Scientist: The target is the ATP-dependent Clp protease adapter protein ClpS, from an unclassified Pseudanabaena.

Target sequence: MSTETIERTSTVRKIAPRYRVLLHNDEYNSMEHVVETLMQVVNGLTQPQAVDIMMEAHTNGCALVITCVMEHAEFYCEGLQSKGLTSTIEPES

Starting nanobody, numbered sequentially: QVQLQESGGGLVQAGGSLRLSCAASGSISENLPVGWYRQAPGKQREFVAISNGGNSKFAGSVKGRFTISRDNAKNTVYLQMNSLEPEDTAVYYCNVEQNSADYWGQGTQVTVSA

In silico complex, binder last:
């Protein structure tokens, strides 16, 4: 039995591997710019969430922004990079 | 909670055009990225395009021929496909990621005859 409780599109979901979008600490961007950019690029982040991500990157060197399929992850990563932030993606597994 | 329905596929001669629609039931934020993918018989699914309304990215094989537009009032994203080639024949799917979940439509068949 599949453990994925998949609706009408379930057969497609399982063949799209997921990627983590990471934000890395940098010394060039203000905390305000980082938070503002996260909210603009990554749909759905609230200001408290963006602050938490920025603080984690600042404190620990790296923070998870979002996990999604590769092309969405690339799209987010490129969006963050276009605003001067340091971002990468990596496979979830 | 988001359900996607593609439409607009069909049979078209090479050089022709089609516009695919991806209608969402449920709310999508106006800047949520919507992706388009396709799968030809016997091939792996491939990326076609992604857009959040302000920025777009296209696979190299379709760049310059396909465009994306969005009607937020109808929760619908459109893929305009011009200068179609037989190699564009595939089932086309749209996709969103929202609330930590991936949502995919059931697909619409596009067939381009020589």
């Amino acid at each position: 039995m599949s453990t994925e409780t998949i609706e009408r599109t379930s057969t497609v979901r399982k063949i799209a591997p997921r990627y983590r979008v990471l934000l890395h600490n940098d010394e060039y961007n203000s905390m305000e710019h980082v938070v503002e950019t996260l909210m603009q690029v990554v749909n759905g982040l609230t200001q408290p969430q963006a602050v938490d991500i920025m603080m984690e990157a600042h404190t620990n060197g790296c923070a998870l922004v979002i996990t999604c399929v590769m092309e969405h992850a690339e799209f987010y990563c490129e969006g963050l990079q276009s605003k001067g932030l340091t971002s990468t993606i990596e496979p979830e597994s | 909670q988001v359900q996607l329905q593609e439409s607009g596929g069909g049979l078209v001669q090479a050089g022709g055009s089609l516009r695919l629609s991806c209608a969402a039931s449920g709310s999508i934020s106006e800047n949520l990225p919507v992706g388009w993918y396709r799968q030809a018989p016997g091939k792996q699914r491939e990326f076609v395009a992604i857009s959040n309304g302000g920025n777009s990215k296209f696979a190299g094989s379709v760049k310059g021929r396909f465009t994306i537009s969005r009607d937020n009032a109808k929760n619908t994203v459109y893929l305009q496909m011009n200068s179609l080639e037989p190699e564009d024949t595939a089932v086309y799917y749209c996709n969103v990621e929202q609330n930590s979940a991936d949502y995919w439509g059931q697909g619409t068949q596009v067939t381009v005859s020589a």

Colleague: Every structure and binding effect here is computed, not measured.

Scientist: What does N55R in the binder's CDR2 do in the first trial?

Colleague: It is predicted to bind much better and becomes the running best. Asparagine rests against target F75. Arginine keeps that contact and adds a hydrogen bond to the F75 backbone, so its longer reach probably explains the gain.

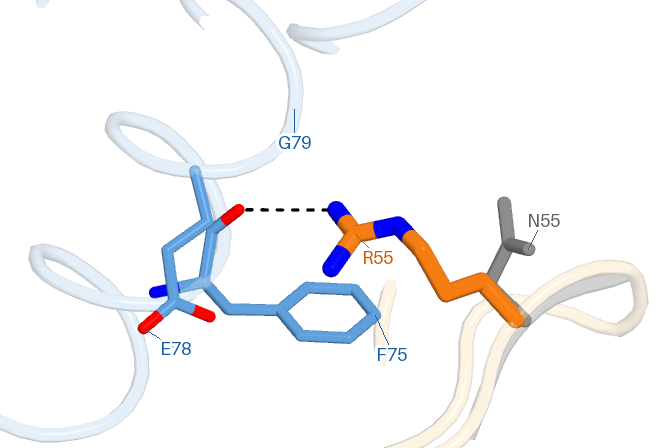
N55R near target F75, E78 and G79, with the old side chain gray, the new one orange and target residues blue. Only one of the repeated predictions is pictured each time, with dashes for its possible hydrogen bonds; the text goes by what most predictions agree on, which may be fewer bonds.

Scientist: Next is D102L, in CDR3.

Colleague: Predicted affinity is higher, and the edit is kept. Aspartate's salt bridge with target R18 gives way to leucine lying against target V69. The binder repositions, and its E97 loses contact with target H72. Burying nonpolar surface may be worth more here than the charge pair.

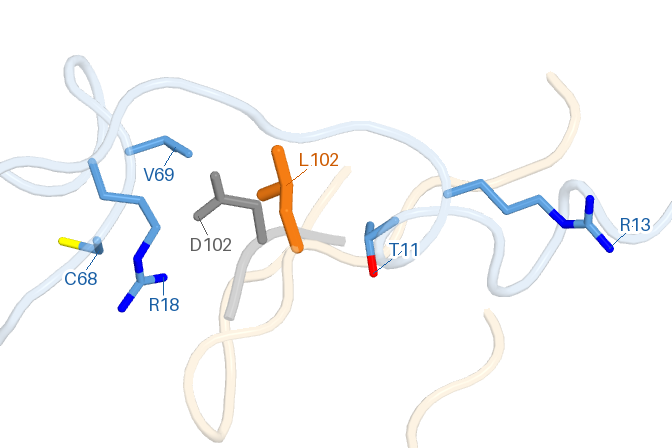
D102L with target R18, C68 and V69.

Scientist: And S100E, in the same loop?

Colleague: Predicted affinity is essentially unchanged, so the running best stands. Serine hydrogen-bonds to target R18, whereas glutamate only grazes it. Opposite charges alone don't guarantee a salt bridge.

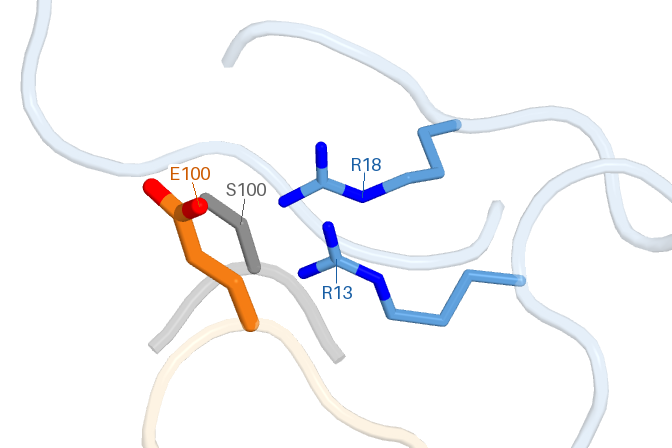
S100E with target R13 and R18.

Scientist: What about I50D, in CDR2?

Colleague: It is predicted to destabilize the complex severely and is dropped. Isoleucine sits against target H72 and F75, while the aspartate variant has no reliable placement. A likely reason is the cost of stripping water from a charge beside those rings.

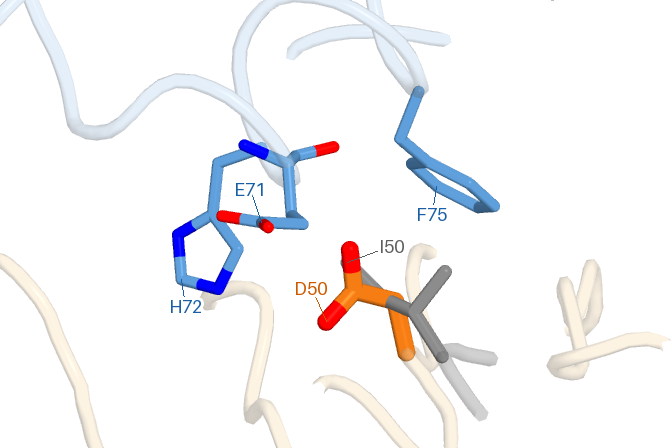
I50D with target E71, H72 and F75.

Scientist: How does N31Q in CDR1 fare?

Colleague: It is predicted to bind about equally well and isn't adopted. Glutamine keeps asparagine's contact with target N43 but lacks its hydrogen bond to the target Q40 backbone, and binder L32 leaves N43. The contacts don't explain why those losses cost so little.

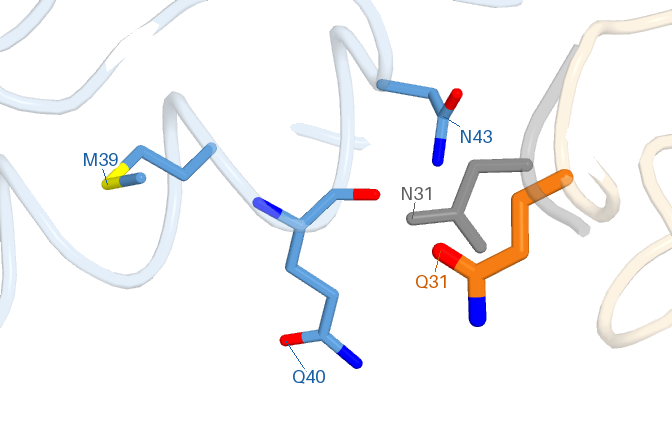
N31Q with target M39, Q40 and N43.

Scientist: What happens with N95S, in CDR3?

Colleague: Predicted affinity is far lower, so asparagine stays. It hydrogen-bonds to target H72, which serine hardly reaches. Serine can form hydrogen bonds too, but seems too short for this one.

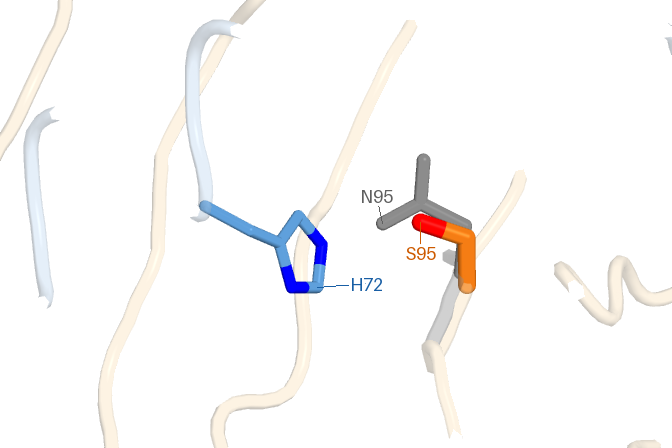
N95S with target H72.

Scientist: And S56R, in CDR2?

Colleague: That variant is predicted to bind much worse and is discarded. Both side chains merely skim target F75. Binder R55 gains contact with target G79, while binder E97 loses its salt bridge with target R18. That distant loss may matter, but the local contacts don't account for the drop.

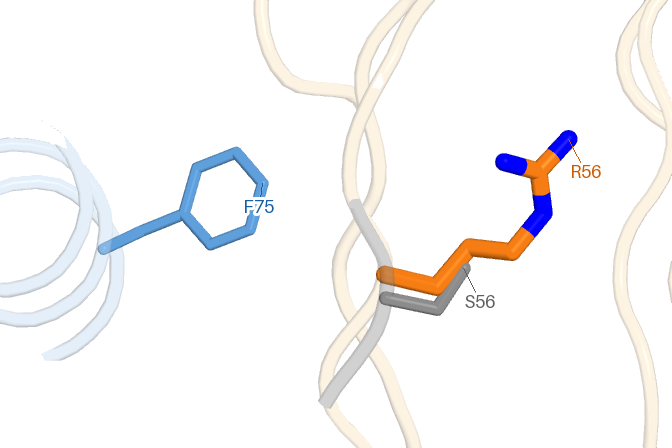
S56R with target F75.

Scientist: The next trial combines S51I and N52Q in CDR2 with S100T in CDR3.

Colleague: Together they are predicted to destabilize the complex greatly, and none is kept. Q52 still touches target F75 and adds a hydrogen bond to the target V41 backbone. But I51 loses serine's faint F75 contact, and T100 loses the hydrogen bond to target R18. As the binder moves, its P33 leaves F75, and its E97 loses both the R18 salt bridge and a hydrogen bond to the target V69 backbone. The new bond apparently can't repay those losses.

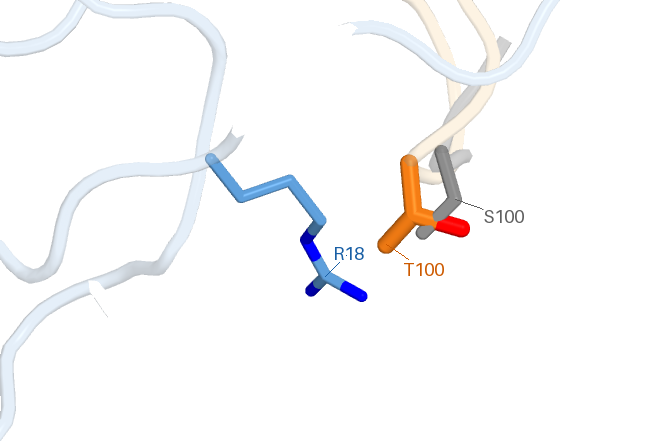
S100T with target R18.

Scientist: What about S29P, E30S and L32P in CDR1, plus R55N?

Colleague: Predicted affinity is much lower, and the set is rejected. P29 makes no lasting contact, S30 and P32 only brush target N43, and binder N31 leaves it. The binder settles differently, with its N52 bonding to the target V41 backbone but its E97 losing the salt bridge to target R18. Position 55 also gives up its hydrogen bond to target F75. Undoing the first trial probably contributes, though the edits can't be separated.

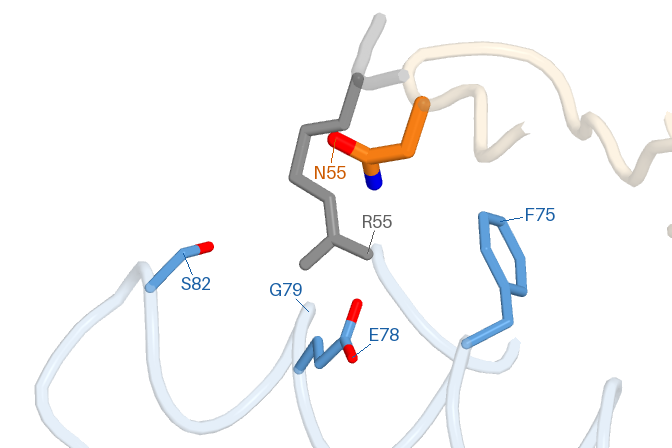
R55N with target F75, E78, G79 and S82.

Scientist: And I50H in CDR2, with E97M, S100Y and Y103V in CDR3?

Colleague: They are predicted to bind far worse, so the running best holds. No dependable arrangement emerges, leaving the new contacts unknown. Y103 had no stable contact, but the other edits replace residues touching target H72, F75, R18, C68 and V69. Disturbing both patches may be too much.

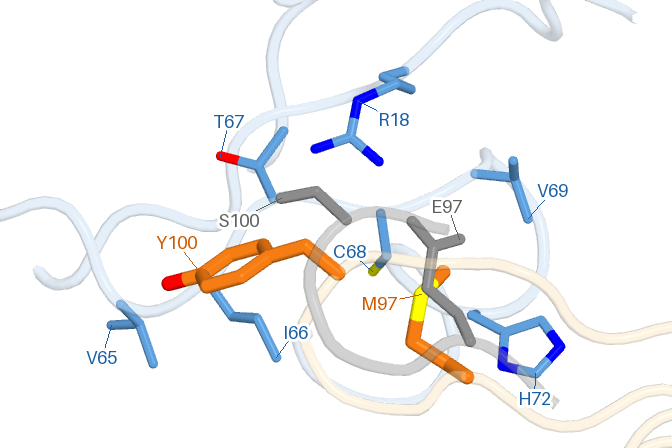
E97M and S100Y, laid onto the earlier design's pose, with target R18, C68, V69 and H72.

Scientist: What comes of G54E in CDR2, with E97D, S100E and A101V in CDR3?

Colleague: This combination is predicted to stabilize the complex and becomes the running best. The shorter D97 gives up the salt bridge with target R18, keeps its contact with target C68 and its bond to the V69 backbone, and touches target H72. E100 now forms the R18 salt bridge. V101 skims target T5 and I6, while position 54 stays out of contact. S100E alone made no difference, so shortening residue 97 may free R18 for it, but no edit can take sole credit.

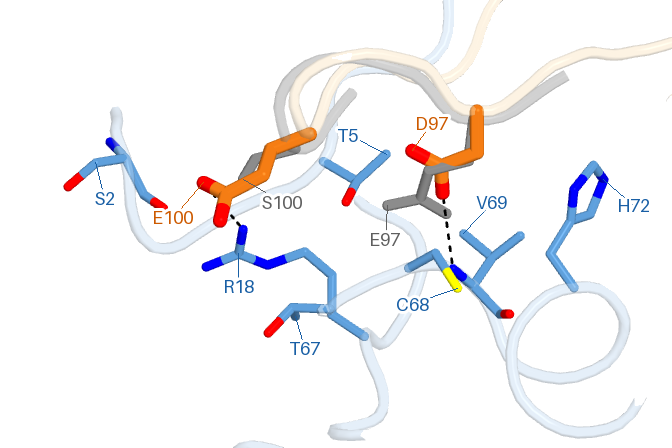
E97D and S100E with target R18, C68, V69 and H72.

Scientist: Next come S29P in CDR1, and G53S and K57R in CDR2.

Colleague: Predicted affinity is higher, and all three are carried forward. R57 preserves lysine's salt bridges with target E74 and E78 and its contact with F75. P29 now grazes target N43, and position 53 still has no stable partner. The clearest change is at binder N31, which gains hydrogen bonds to the backbones of target M39, Q40 and V42. Proline may steady CDR1 in a suitable shape, though this trial doesn't isolate it.

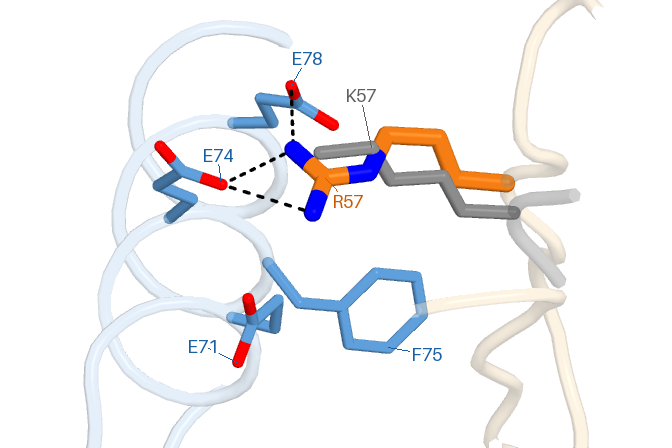
K57R with target E71, E74, F75 and E78.

Scientist: How about L32H, R57Y and V101S, one in each CDR?

Colleague: The variant is predicted to bind much worse and is set aside. Uncharged Y57 loses the salt bridges with target E74 and E78. H32 only brushes target N43 and Y76, and S101 loses valine's contact with target R8. The binder also moves, breaking its N31 hydrogen bonds to target M39, V42 and N43. Any of these could contribute.

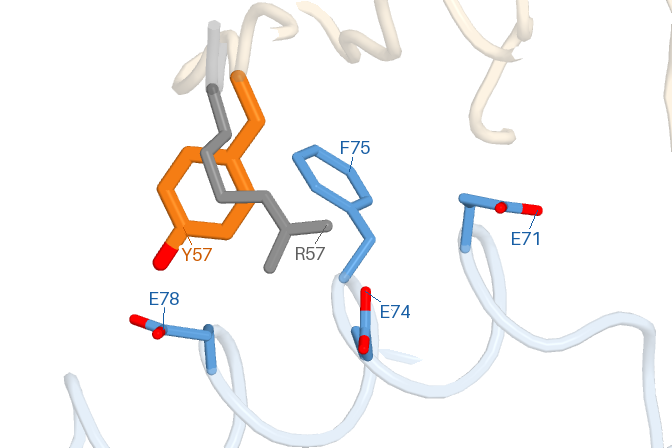
R57Y with target E71, E74, F75 and E78.

Scientist: And R55N and S56V in CDR2, with N95G and Y103W in CDR3?

Colleague: Predicted affinity is lower, so none is retained. N55 loses the hydrogen bond to the target F75 backbone, and G95 loses the one to target H72, consistent with the earlier single edits at those positions. V56, like serine, scarcely meets F75, and W103 loses tyrosine's contact with target R8. In the altered placement, binder R57 also leaves F75.

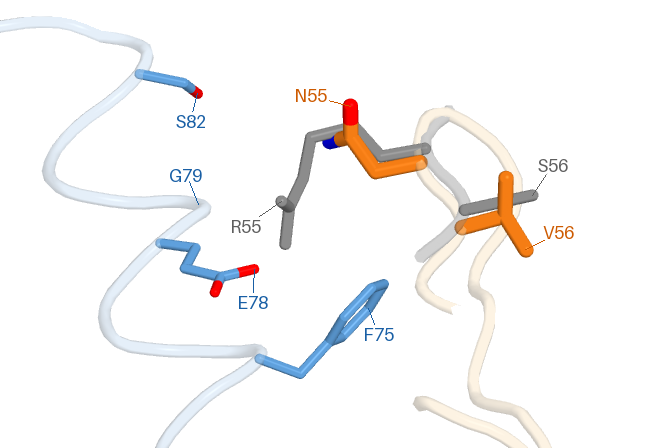
R55N and S56V with target F75, E78, G79 and S82.

Scientist: What does L32I do on its own?

Colleague: It is predicted to destabilize the complex, and leucine stays. Leucine rests against target N43, whereas isoleucine only skims N43 and Y76. The binder shifts, and its N31 loses hydrogen bonds to target M39, V42 and N43. Proline and histidine also made weaker contact here, suggesting that leucine's particular shape helps seat CDR1.

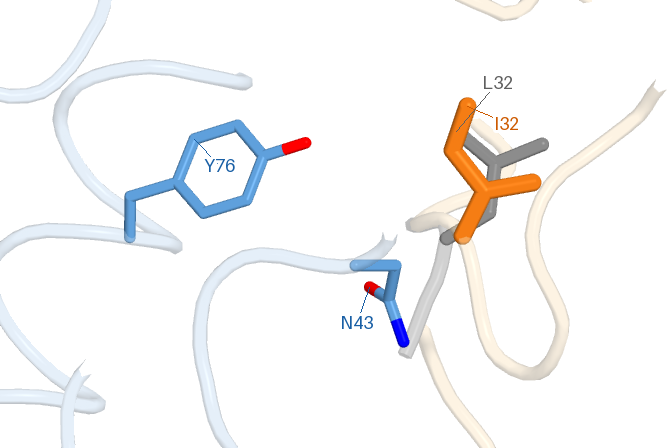
L32I with target N43 and Y76.

Scientist: What about V34I in CDR1, R55I and R57I in CDR2, and E100D in CDR3?

Colleague: Predicted affinity is far lower, leaving the running best in place. I55 touches target V41, F75 and K83, and I57 touches F75 and E78, but the arginines' hydrogen bond and salt bridges vanish. D100 still pairs with target R18, and position 34 stays out of contact. The repositioned binder adds contacts with target V69 and R13, while its N31 loses bonds to target Q40, V42 and N43. Extra nonpolar contact seems a poor substitute for these polar links.

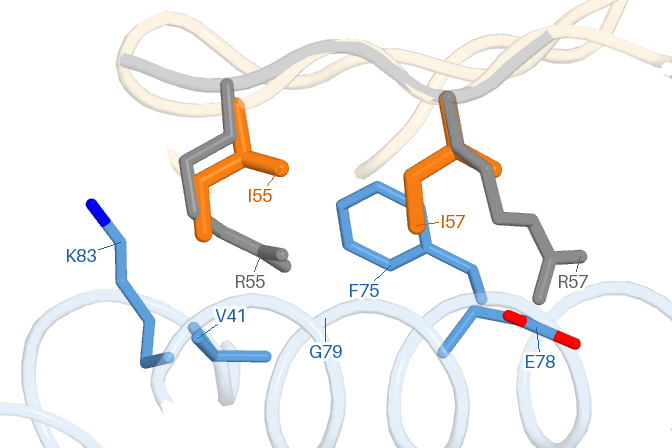
R55I and R57I with target V41, F75, E78, G79 and K83, the old binder laid onto the new pose.

Scientist: Which design is best overall?

Colleague: The one from the twelfth trial, predicted to bind far better than the start. It carries S29P, G53S, G54E, N55R, K57R, E97D, S100E, A101V and D102L.

Its sequence is: QVQLQESGGGLVQAGGSLRLSCAASGSIPENLPVGWYRQAPGKQREFVAISNSERSRFAGSVKGRFTISRDNAKNTVYLQMNSLEPEDTAVYYCNVDQNEVLYWGQGTQVTVSA

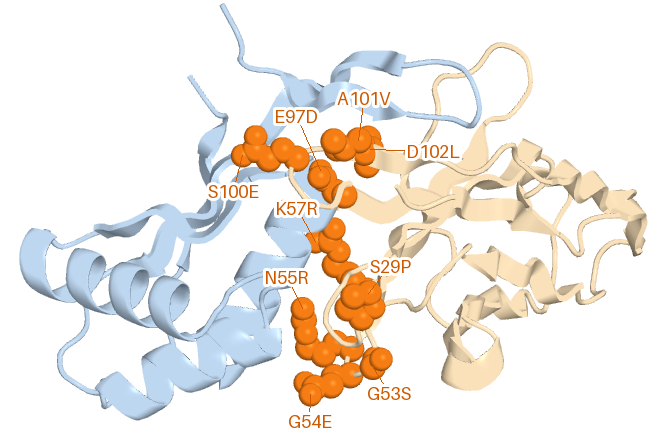
The final complex, with the target pale blue, the binder pale orange and side chains that differ from the start as orange spheres.

Scientist: So what does this target want from a binder?

Colleague: The predictions favor covering the target helix that carries E71, H72 and F75. That means nonpolar I50 and P33 against its rings, Y37 bonding to E71, asparagine at 95 reaching H72, arginine at 55 reaching the F75 backbone, and a positive side chain at 57 pairing with E74 and E78.

In CDR3, they favor an acidic partner for target R18, here E100 alongside the shorter D97, and leucine at 102 against target V69. The backbones of binder L102 and W104 also hydrogen-bond with target R8. In CDR1, they favor leucine at 32 beside N31, which bonds to the target's M39 to N43 stretch.

They disfavor aspartate at 50, a shorter side chain at 95, arginine at 56, reshaping L32, and combinations that remove the positive charges at 55 or 57.